Q: What surface of the target does this nanobody cover?

A: The target is the M-domain of a signal recognition particle SRP54 protein from Rotaria sp. Silwood2. The binder lies across its phenylalanine-rich N-terminal stretch and a helical face where methionines sit beside charged residues. All structures and outcomes here come from a computational model, so they are plausible but untested.

Q: The target sequence is: MFSGFGTEFMSKSNERESQARVKKMIYIMDSMNDSELDHPDGAKLFKTQPARYNRVARGASVSIRDVQDLIG

The starting nanobody is: QVQLQESGGGLVQTGGSLRLSCKASGRSLIPFMFAWSRQAPGKQREFVASILWAIDVTYYSGSVKGRFTVSRDNAKETVYLQMNDLKPEDSAVYYCAAEDLLREYRTGYPEIYWGRGTQVTVSS

Here is the predicted structure of the unmutated complex.
């Protein structure tokens, strides 16, 4: 899946809990479109259009709080 | 696309401390894992420490664990490496690197950006 530094992290200590946290992070980000991922404009899109939290949470199969915790 | 600029290197005595900084710019840091690597003359570049930007999770090589601390400041878009109890064998050029984990997940290809490096010299 990952190469470089990501491979070292995923294969070493704290593997199950840390791997789960990283995977959740990746799924959330993968459910965001390019404009939502771009800083600084991405955070404004979520602030002005809060329904985006719902769409991203559904796409990643996580809670809205998980998305808010990642994005702010 | 992402620019990395290291600073804070210099000359320090054995047992001393230094803090390196890596200022990142260009786009959102959320999908990145940041890492410090180092290369001494005649040696291969080696991993030192890493941090996931979004969730603040860290990992250290065995040679530096307990002496070095990696951290980040979201407001300053900066990753730090606090180096304590420095030894002559820590002397190297230290590089900041950033790996875009989301792009790698989507494409299957690594996307790693490197800084220019900062020299750390530990005298006996």
């Amino acid at each position: 899946m990952f190469s470089g530094f990501g491979t070292e992290f995923m294969s070493k200590s704290n593997e199950r809990e840390s791997q789960a946290r990283v995977k959740k992070m990746i799924y959330i980000m993968d459910s965001m479109n390019d404009s939502e991922l771009d800083h600084p404009d991405g955070a404004k899109l979520f602030k002005t259009q809060p329904a985006r939290y719902n769409r991203v949470a559904r796409g990643a199969s996580v809670s809205i709080r998980d998305v808010q915790d990642l994005i702010g | 696309q992402v620019q990395l600029q290291e600073s804070g290197g210099g000359l320090v005595q054995t047992g001393g401390s230094l803090r390196l900084s890596c200022k990142a710019s260009g786009r959102s840091l959320i999908p990145f894992m940041f890492a410090w690597s180092r290369q001494a003359p005649g040696k291969q570049r080696e991993f030192v420490a890493s941090i996931l930007w979004a969730i603040d999770v860290t990992y250290y090589s065995g040679s530096v664990k307990g002496r070095f601390t990696v951290s980040r400041d979201n407001a300053k878009e900066t990753v730090y490496l606090q180096m304590n109890d420095l030894k002559p064998e820590d002397s190297a050029v230290y590089y900041c690197a950033a790996e875009d984990l989301l792009r790698e997940y989507r494409t299957g290809y690594p996307e790693i950006y490197w800084g220019r490096g900062t020299q750390v010299t530990v005298s006996s």

Numbering runs sequentially along each chain, with no antibody scheme, and each variant is compared with the parent, the best design so far. What does S28D+L52R+I112F do?

A: Predicted binding is far weaker, and the model cannot place the binder reliably. In the parent, CDR2's Leu52 rests against target Phe9. A charge may be unwelcome on that oily surface, but any of the swaps could be responsible.

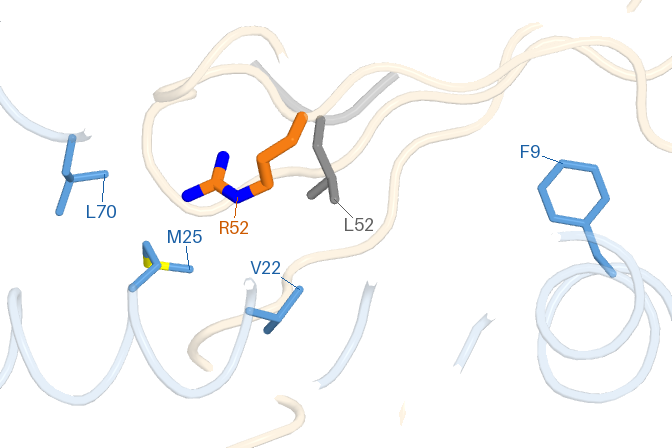
L52R near target Phe9, Val22 and Met25, with the old side chain gray, the new one orange and target residues blue. The close-ups each come from a single predicted structure, whose polar contacts are dashed; the text counts only contacts that most of the models share.

Q: What about I30R+I55V+E99Y+L102V?

A: It ranks worse. In CDR3, Tyr99 loses the glutamate's hydrogen bonds to the target backbone at Phe5 and Gly6, while the shorter Val102 keeps target Met29 but loses Asp30 and Leu37. CDR2's Val55 trades target Arg21 and Val22 for Met25, and CDR1's Arg30 stays against target Met29. The losses may add up.

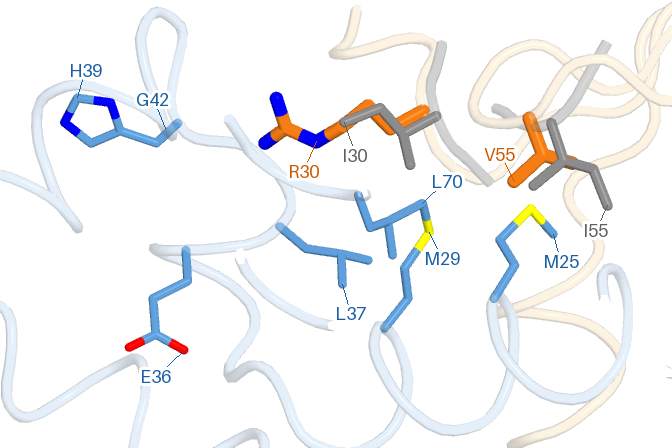
I30R and I55V with target Met25, Met29 and Leu37.

Q: And S28E+A54I+R106G?

A: Predicted affinity decreases sharply, with no dependable pose. Glycine cannot make the salt bridge from CDR3's Arg106 to target Asp30, and isoleucine may crowd target Met25, which binder Ala54 touched. Neither explanation is tested alone.

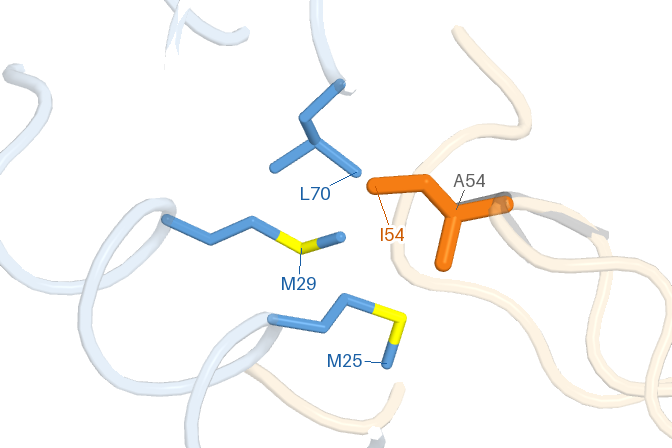
A54I, laid onto the parent's pose, near target Met25, Met29 and Leu70.

Q: How does E104N fare?

A: Predicted binding is essentially unchanged. CDR3's Glu104 touched target Phe2 and hydrogen-bonded to Ser3, whereas the asparagine bonds to target Thr7. One polar contact seems to substitute for another.

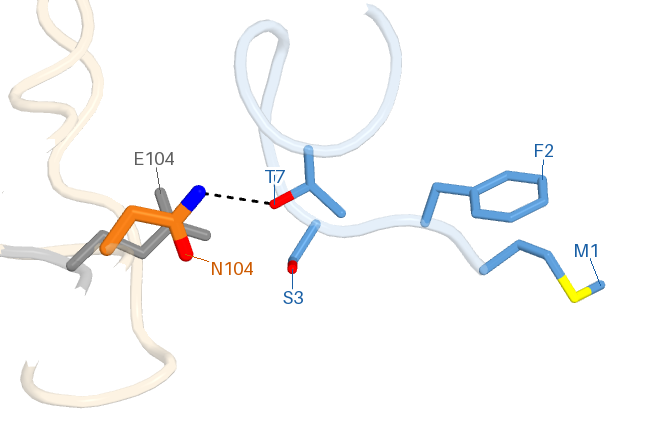
E104N with target Phe2, Ser3 and Thr7.

Q: What happens with S28R+E99G+L102I?

A: It ranks level with the parent. Binder Gly99 gives up the glutamate's backbone hydrogen bonds, but Arg28 reaches target Asp38, and Ile102 lies against target Ile26 and Met29. Either gains offset losses, or binder Glu99 contributes little.

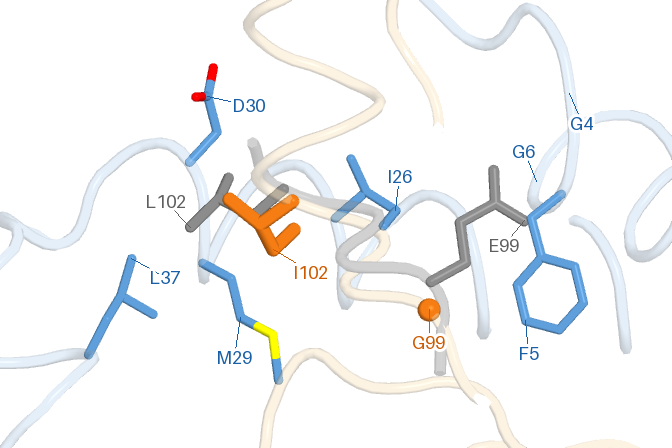
L102I and E99G with target Phe5, Gly6, Ile26 and Met29.

Q: And I30R+M33E+Y59I+E104N?

A: Predicted affinity increases, and this becomes the parent. The pose shifts. In CDR1, Met33 made only nonpolar contacts with target Phe5, Gly6 and Phe9, whereas Glu33 hydrogen-bonds to the backbone of target Phe5 and Gly6. Exposed backbone amides plausibly suit a carboxylate. CDR2's Ile59 meets target Gly6 and Met10, where tyrosine met Glu8 and Lys12. Binder Arg30 only grazes the target, and Asn104 bonds to target Ser3. No single swap can take the credit.

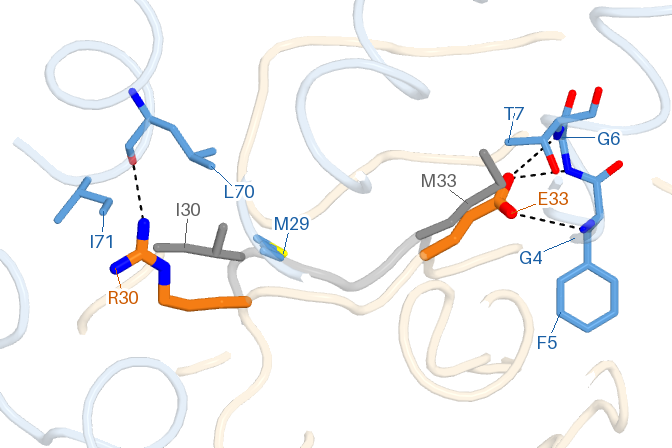
M33E and I30R with target Phe5, Gly6, Met29 and Ile71.

Q: What does E99R do?

A: It is expected to be a stronger binder and is carried forward. In the shifted pose, binder Glu99 hardly reached the target. Arginine lies against target Phe5, hydrogen-bonds to Thr7 and forms a salt bridge with Glu8, while binder Glu33 also gains a bond to Thr7. A long, positive side chain apparently suits this aromatic and acidic patch.

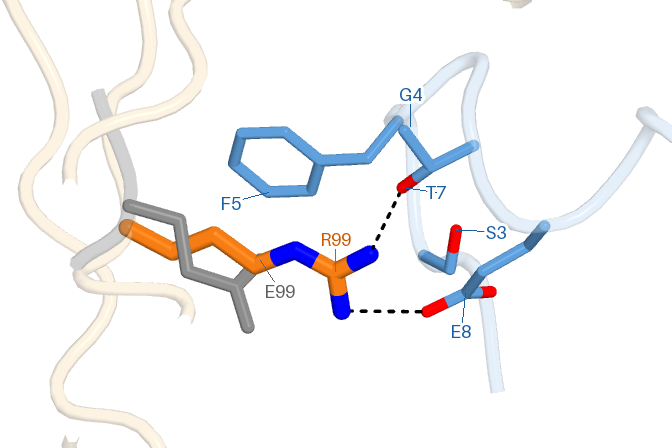
E99R with target Phe5, Thr7 and Glu8.

Q: And R103H?

A: Predicted affinity holds steady. Neither side chain at this CDR3 position keeps a lasting contact with the target, which probably explains the indifference.

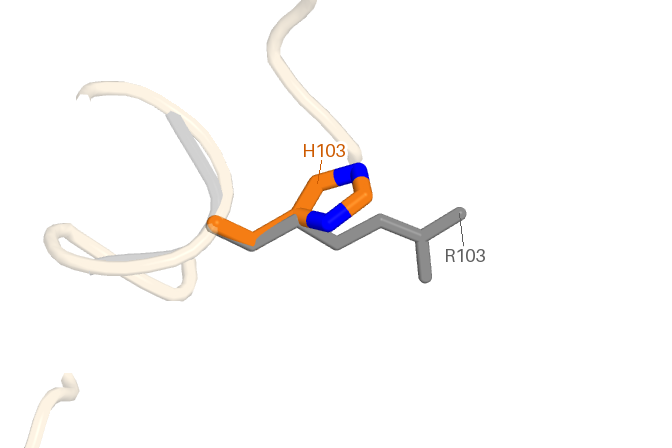
R103H, with no target residue close enough to draw.

Q: What about P31G+D56E+I112N?

A: The ranking stays about the same. CDR2's Glu56 loses the aspartate's salt bridge and hydrogen bond to target Arg21, Asn112 loosens CDR3's hold on target Phe5, and Gly31 gives up a faint touch on target Met29. New bonds from binder Ser28 and Arg30 to target Asp38 and Asp34, respectively, may compensate.

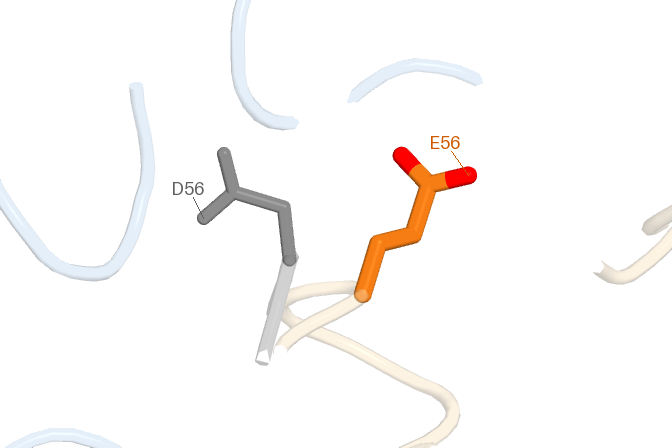
D56E, with the old binder laid onto the new pose and no target residue close enough to draw.

Q: How does F32Y+L52V+A98R fare?

A: Predicted binding is stronger, making this the new parent. Binder Val52 keeps target Met25 but releases Val22. Binder Tyr32 has no stable target contact and Arg98 only brushes target Phe5, much like the residues they replace. The gain appears elsewhere: CDR1's Leu29 now rests on target Leu37 and Gly42 and makes a backbone hydrogen bond with Leu37. The swaps may reposition that loop, though which one matters is unclear.

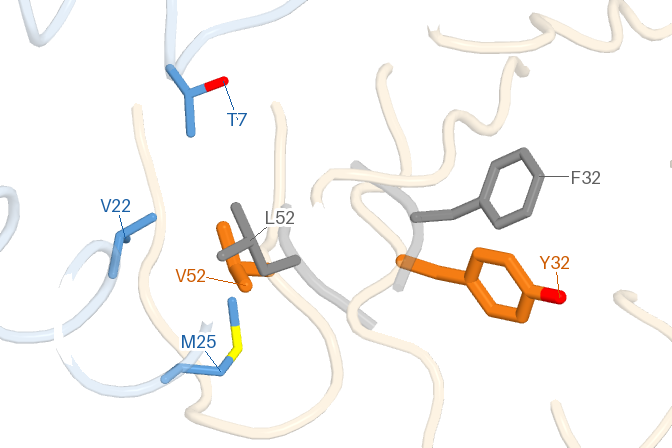
L52V and F32Y with target Thr7, Val22 and Met25.

Q: What does V52A do?

A: Predicted affinity falls steeply, and the model finds no trustworthy pose. Binder Val52 was touching target Met25, and this swap stands alone. Alanine is probably too small to fill that space or support CDR2, as valine and leucine can.

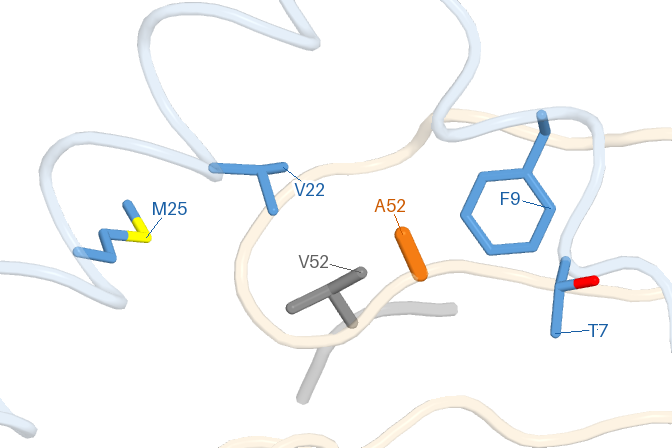
V52A with target Phe9, Val22 and Met25.

Q: And V52A+R99G+Y105R?

A: It ranks far worse. Binder Ala52 loses target Met25, and Gly99 loses target Phe5, Thr7 and Glu8. CDR3's Arg105 forms salt bridges with target Asp30 and Asp34, but abandons the tyrosine's contacts with target Ile26 and Tyr27. The new charge pairs seem unable to cover these losses.

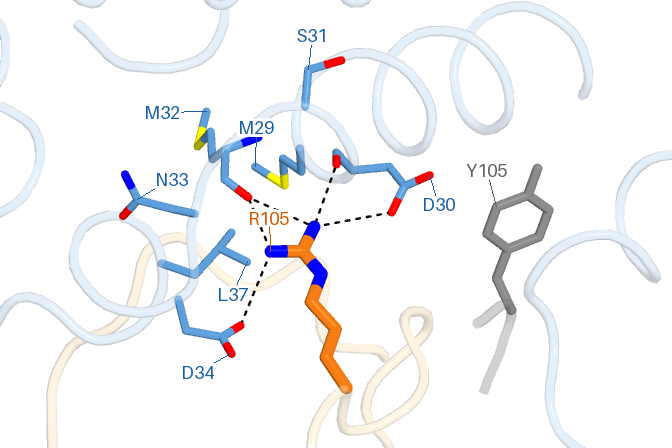
Y105R, with the old binder laid onto the new pose, near target Asp30, Met32 and Asp34.

Q: What about V52F+I59S+R99H+L102M?

A: This is expected to be a much weaker binder. Binder Phe52 reaches both Val22 and Met25 on the target, but His99 lacks arginine's bonds to target Thr7 and Glu8. Binder Ser59 leaves target Gly6 and Met10, and Met102 loses target Leu37. With so much changed, the phenylalanine cannot be judged separately.

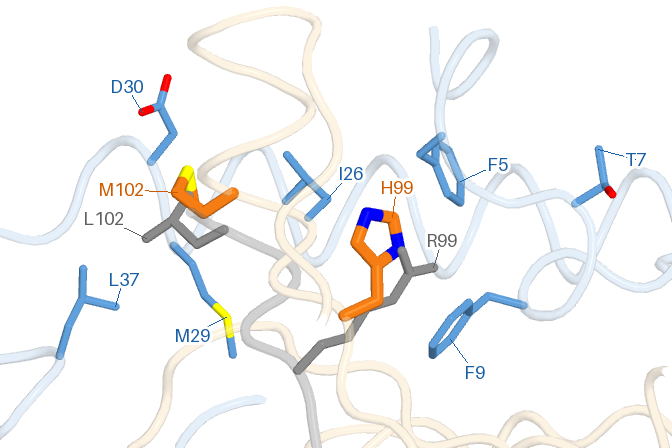
R99H and L102M with target Phe5, Phe9, Met29 and Asp30.

Q: How does R98Y fare?

A: Predicted binding is about as strong as before. Both side chains at this CDR3 position merely skim target Phe5, so the arginine's charge looks dispensable.

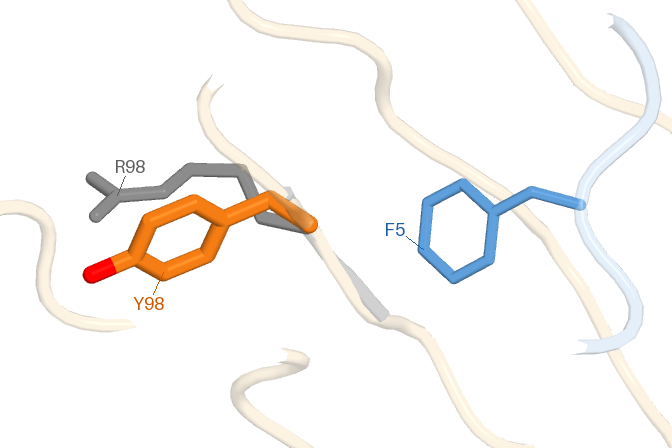
R98Y with target Phe5.

Q: And S50M+R106I+I112V?

A: Predicted affinity decreases. CDR2's Met50 still touches target Gly6 but cannot make serine's hydrogen bond to its backbone. Binder Ile106 loses both the salt bridge and the hydrogen bond to target Asp30, while Val112 stays on target Phe5. Replacing polar partners with greasy ones is the likely cost.

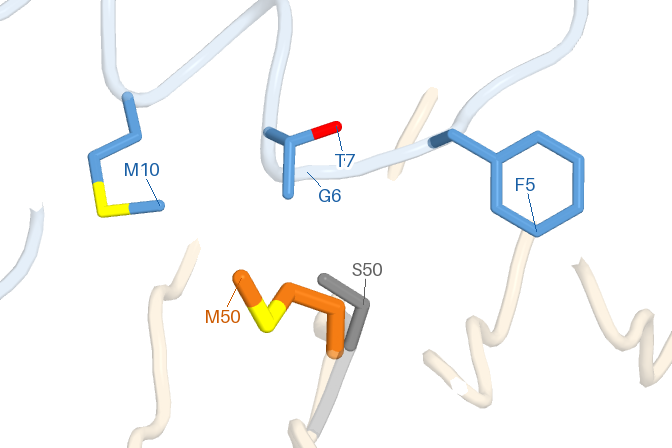
S50M with target Phe5, Gly6, Thr7 and Met10.

Q: What happens with L29Q+A97I+I112Y?

A: Predicted binding is much weaker. Binder Leu29 nestled against target Leu37, Gly42 and Ile71, whereas the polar glutamine makes only glancing contacts and loses the backbone bond to Leu37. That is a plausible cause, although the bulkier Ile97 and Tyr112 in CDR3, both still on target Phe5, may crowd it.

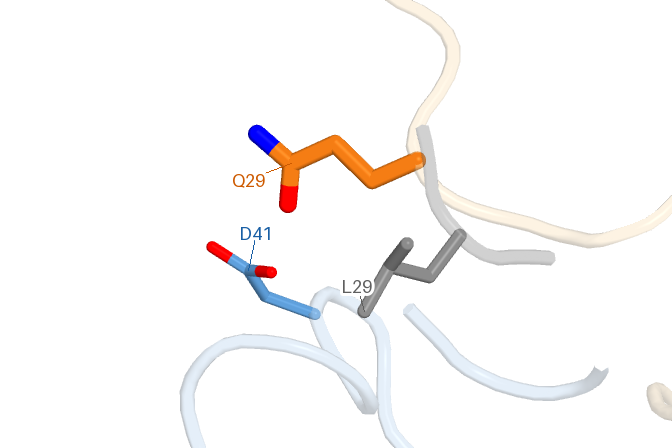
L29Q, with the old binder laid onto the new pose, near target Asp41.

Q: What does R27K do?

A: It ranks much like the parent. Either side chain sits at CDR1's edge, scarcely touching target His39 and Pro40, and the charge is conserved.

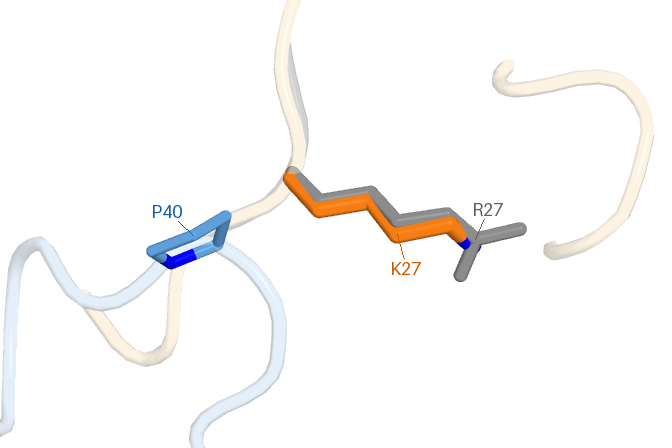
R27K with target Pro40.

Q: And P31L+I59M+R106F?

A: Predicted affinity drops heavily, and the pose becomes uncertain. In the parent, binder Pro31 lies against target Met25 and Met29, Ile59 against target Gly6 and Met10, and Arg106 pairs with target Asp30. Phenylalanine cannot make that salt bridge, and losing proline may reshape CDR1, but no new contacts are available to confirm a cause.

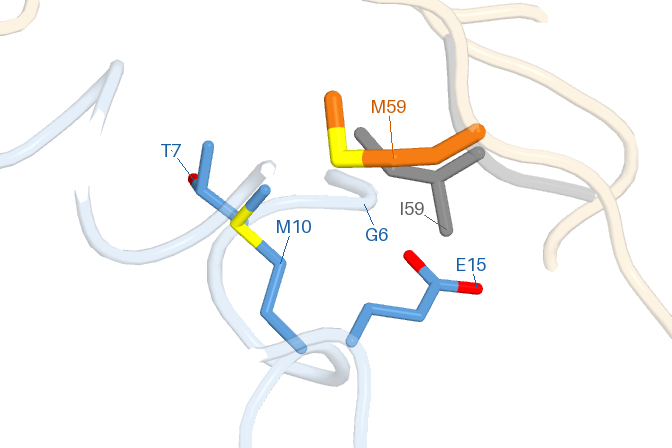
I59M with target Gly6, Thr7, Met10 and Glu15.

Q: What about S28G+I59Y+R106V?

A: It ranks worse. Binder Gly28 loses serine's hydrogen bond to the backbone of target Leu37, and Tyr59 trades target Met10 for Thr7. Binder Val106 no longer bonds to target Asp30. Every variant that removes Arg106 ranks worse, which suggests it matters, though it is never swapped alone.

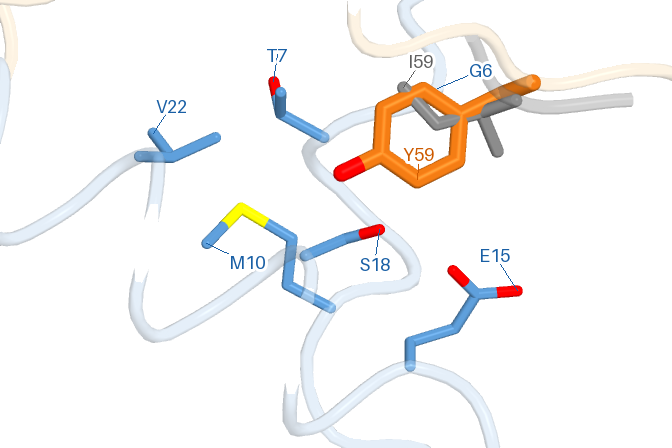
I59Y with target Gly6, Thr7 and Met10.

Q: Which design is best overall?

A: The one carrying I30R+F32Y+M33E+L52V+Y59I+A98R+E99R+E104N. It ranks far better than the start, and its interface is predicted with confidence.

Its sequence is: QVQLQESGGGLVQTGGSLRLSCKASGRSLRPYEFAWSRQAPGKQREFVASIVWAIDVTIYSGSVKGRFTVSRDNAKETVYLQMNDLKPEDSAVYYCARRDLLRNYRTGYPEIYWGRGTQVTVSS

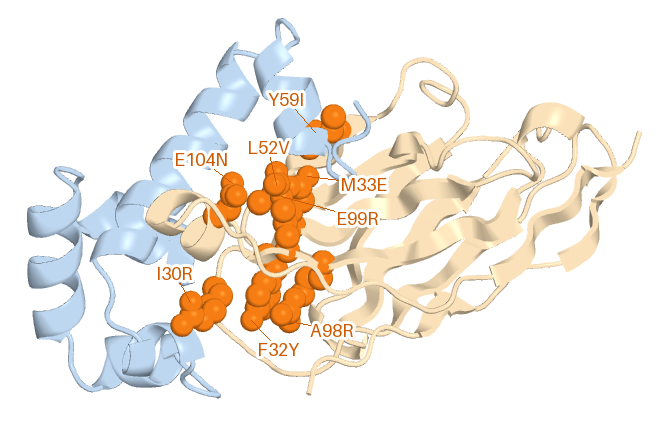
The whole final complex, with the target pale blue, the binder pale orange and side chains that differ from the start as orange spheres.

Q: So what does this target want from a binder?

A: At the target's N-terminal stretch, the predictions favor nonpolar residues around Phe5, here binder Ala35, Phe47, Ala97 and Ile112, with Ile59 against target Met10. They also favor polar partners there: binder Glu33 and Ser50 for the target backbone, and Arg99 for target Thr7 and Glu8.

Along the helical face, they favor hydrophobic cover: binder Pro31, Val52 and Ile55 on target Met25, Leu102 on target Met29, Tyr105 on target Ile26 and Tyr27, and Leu29 on target Leu37. The target's aspartates suit arginines, with binder Arg106 at Asp30 and Arg30 at Asp34 and Asp38.

Single swaps give the firmest guidance, favoring arginine over glutamate at binder position 99 and arguing against alanine at 52. Combined swaps suggest avoiding a polar residue at binder position 29 and the loss of Arg106. Binder positions 27, 98, 103 and 104 tolerate the alternatives tried.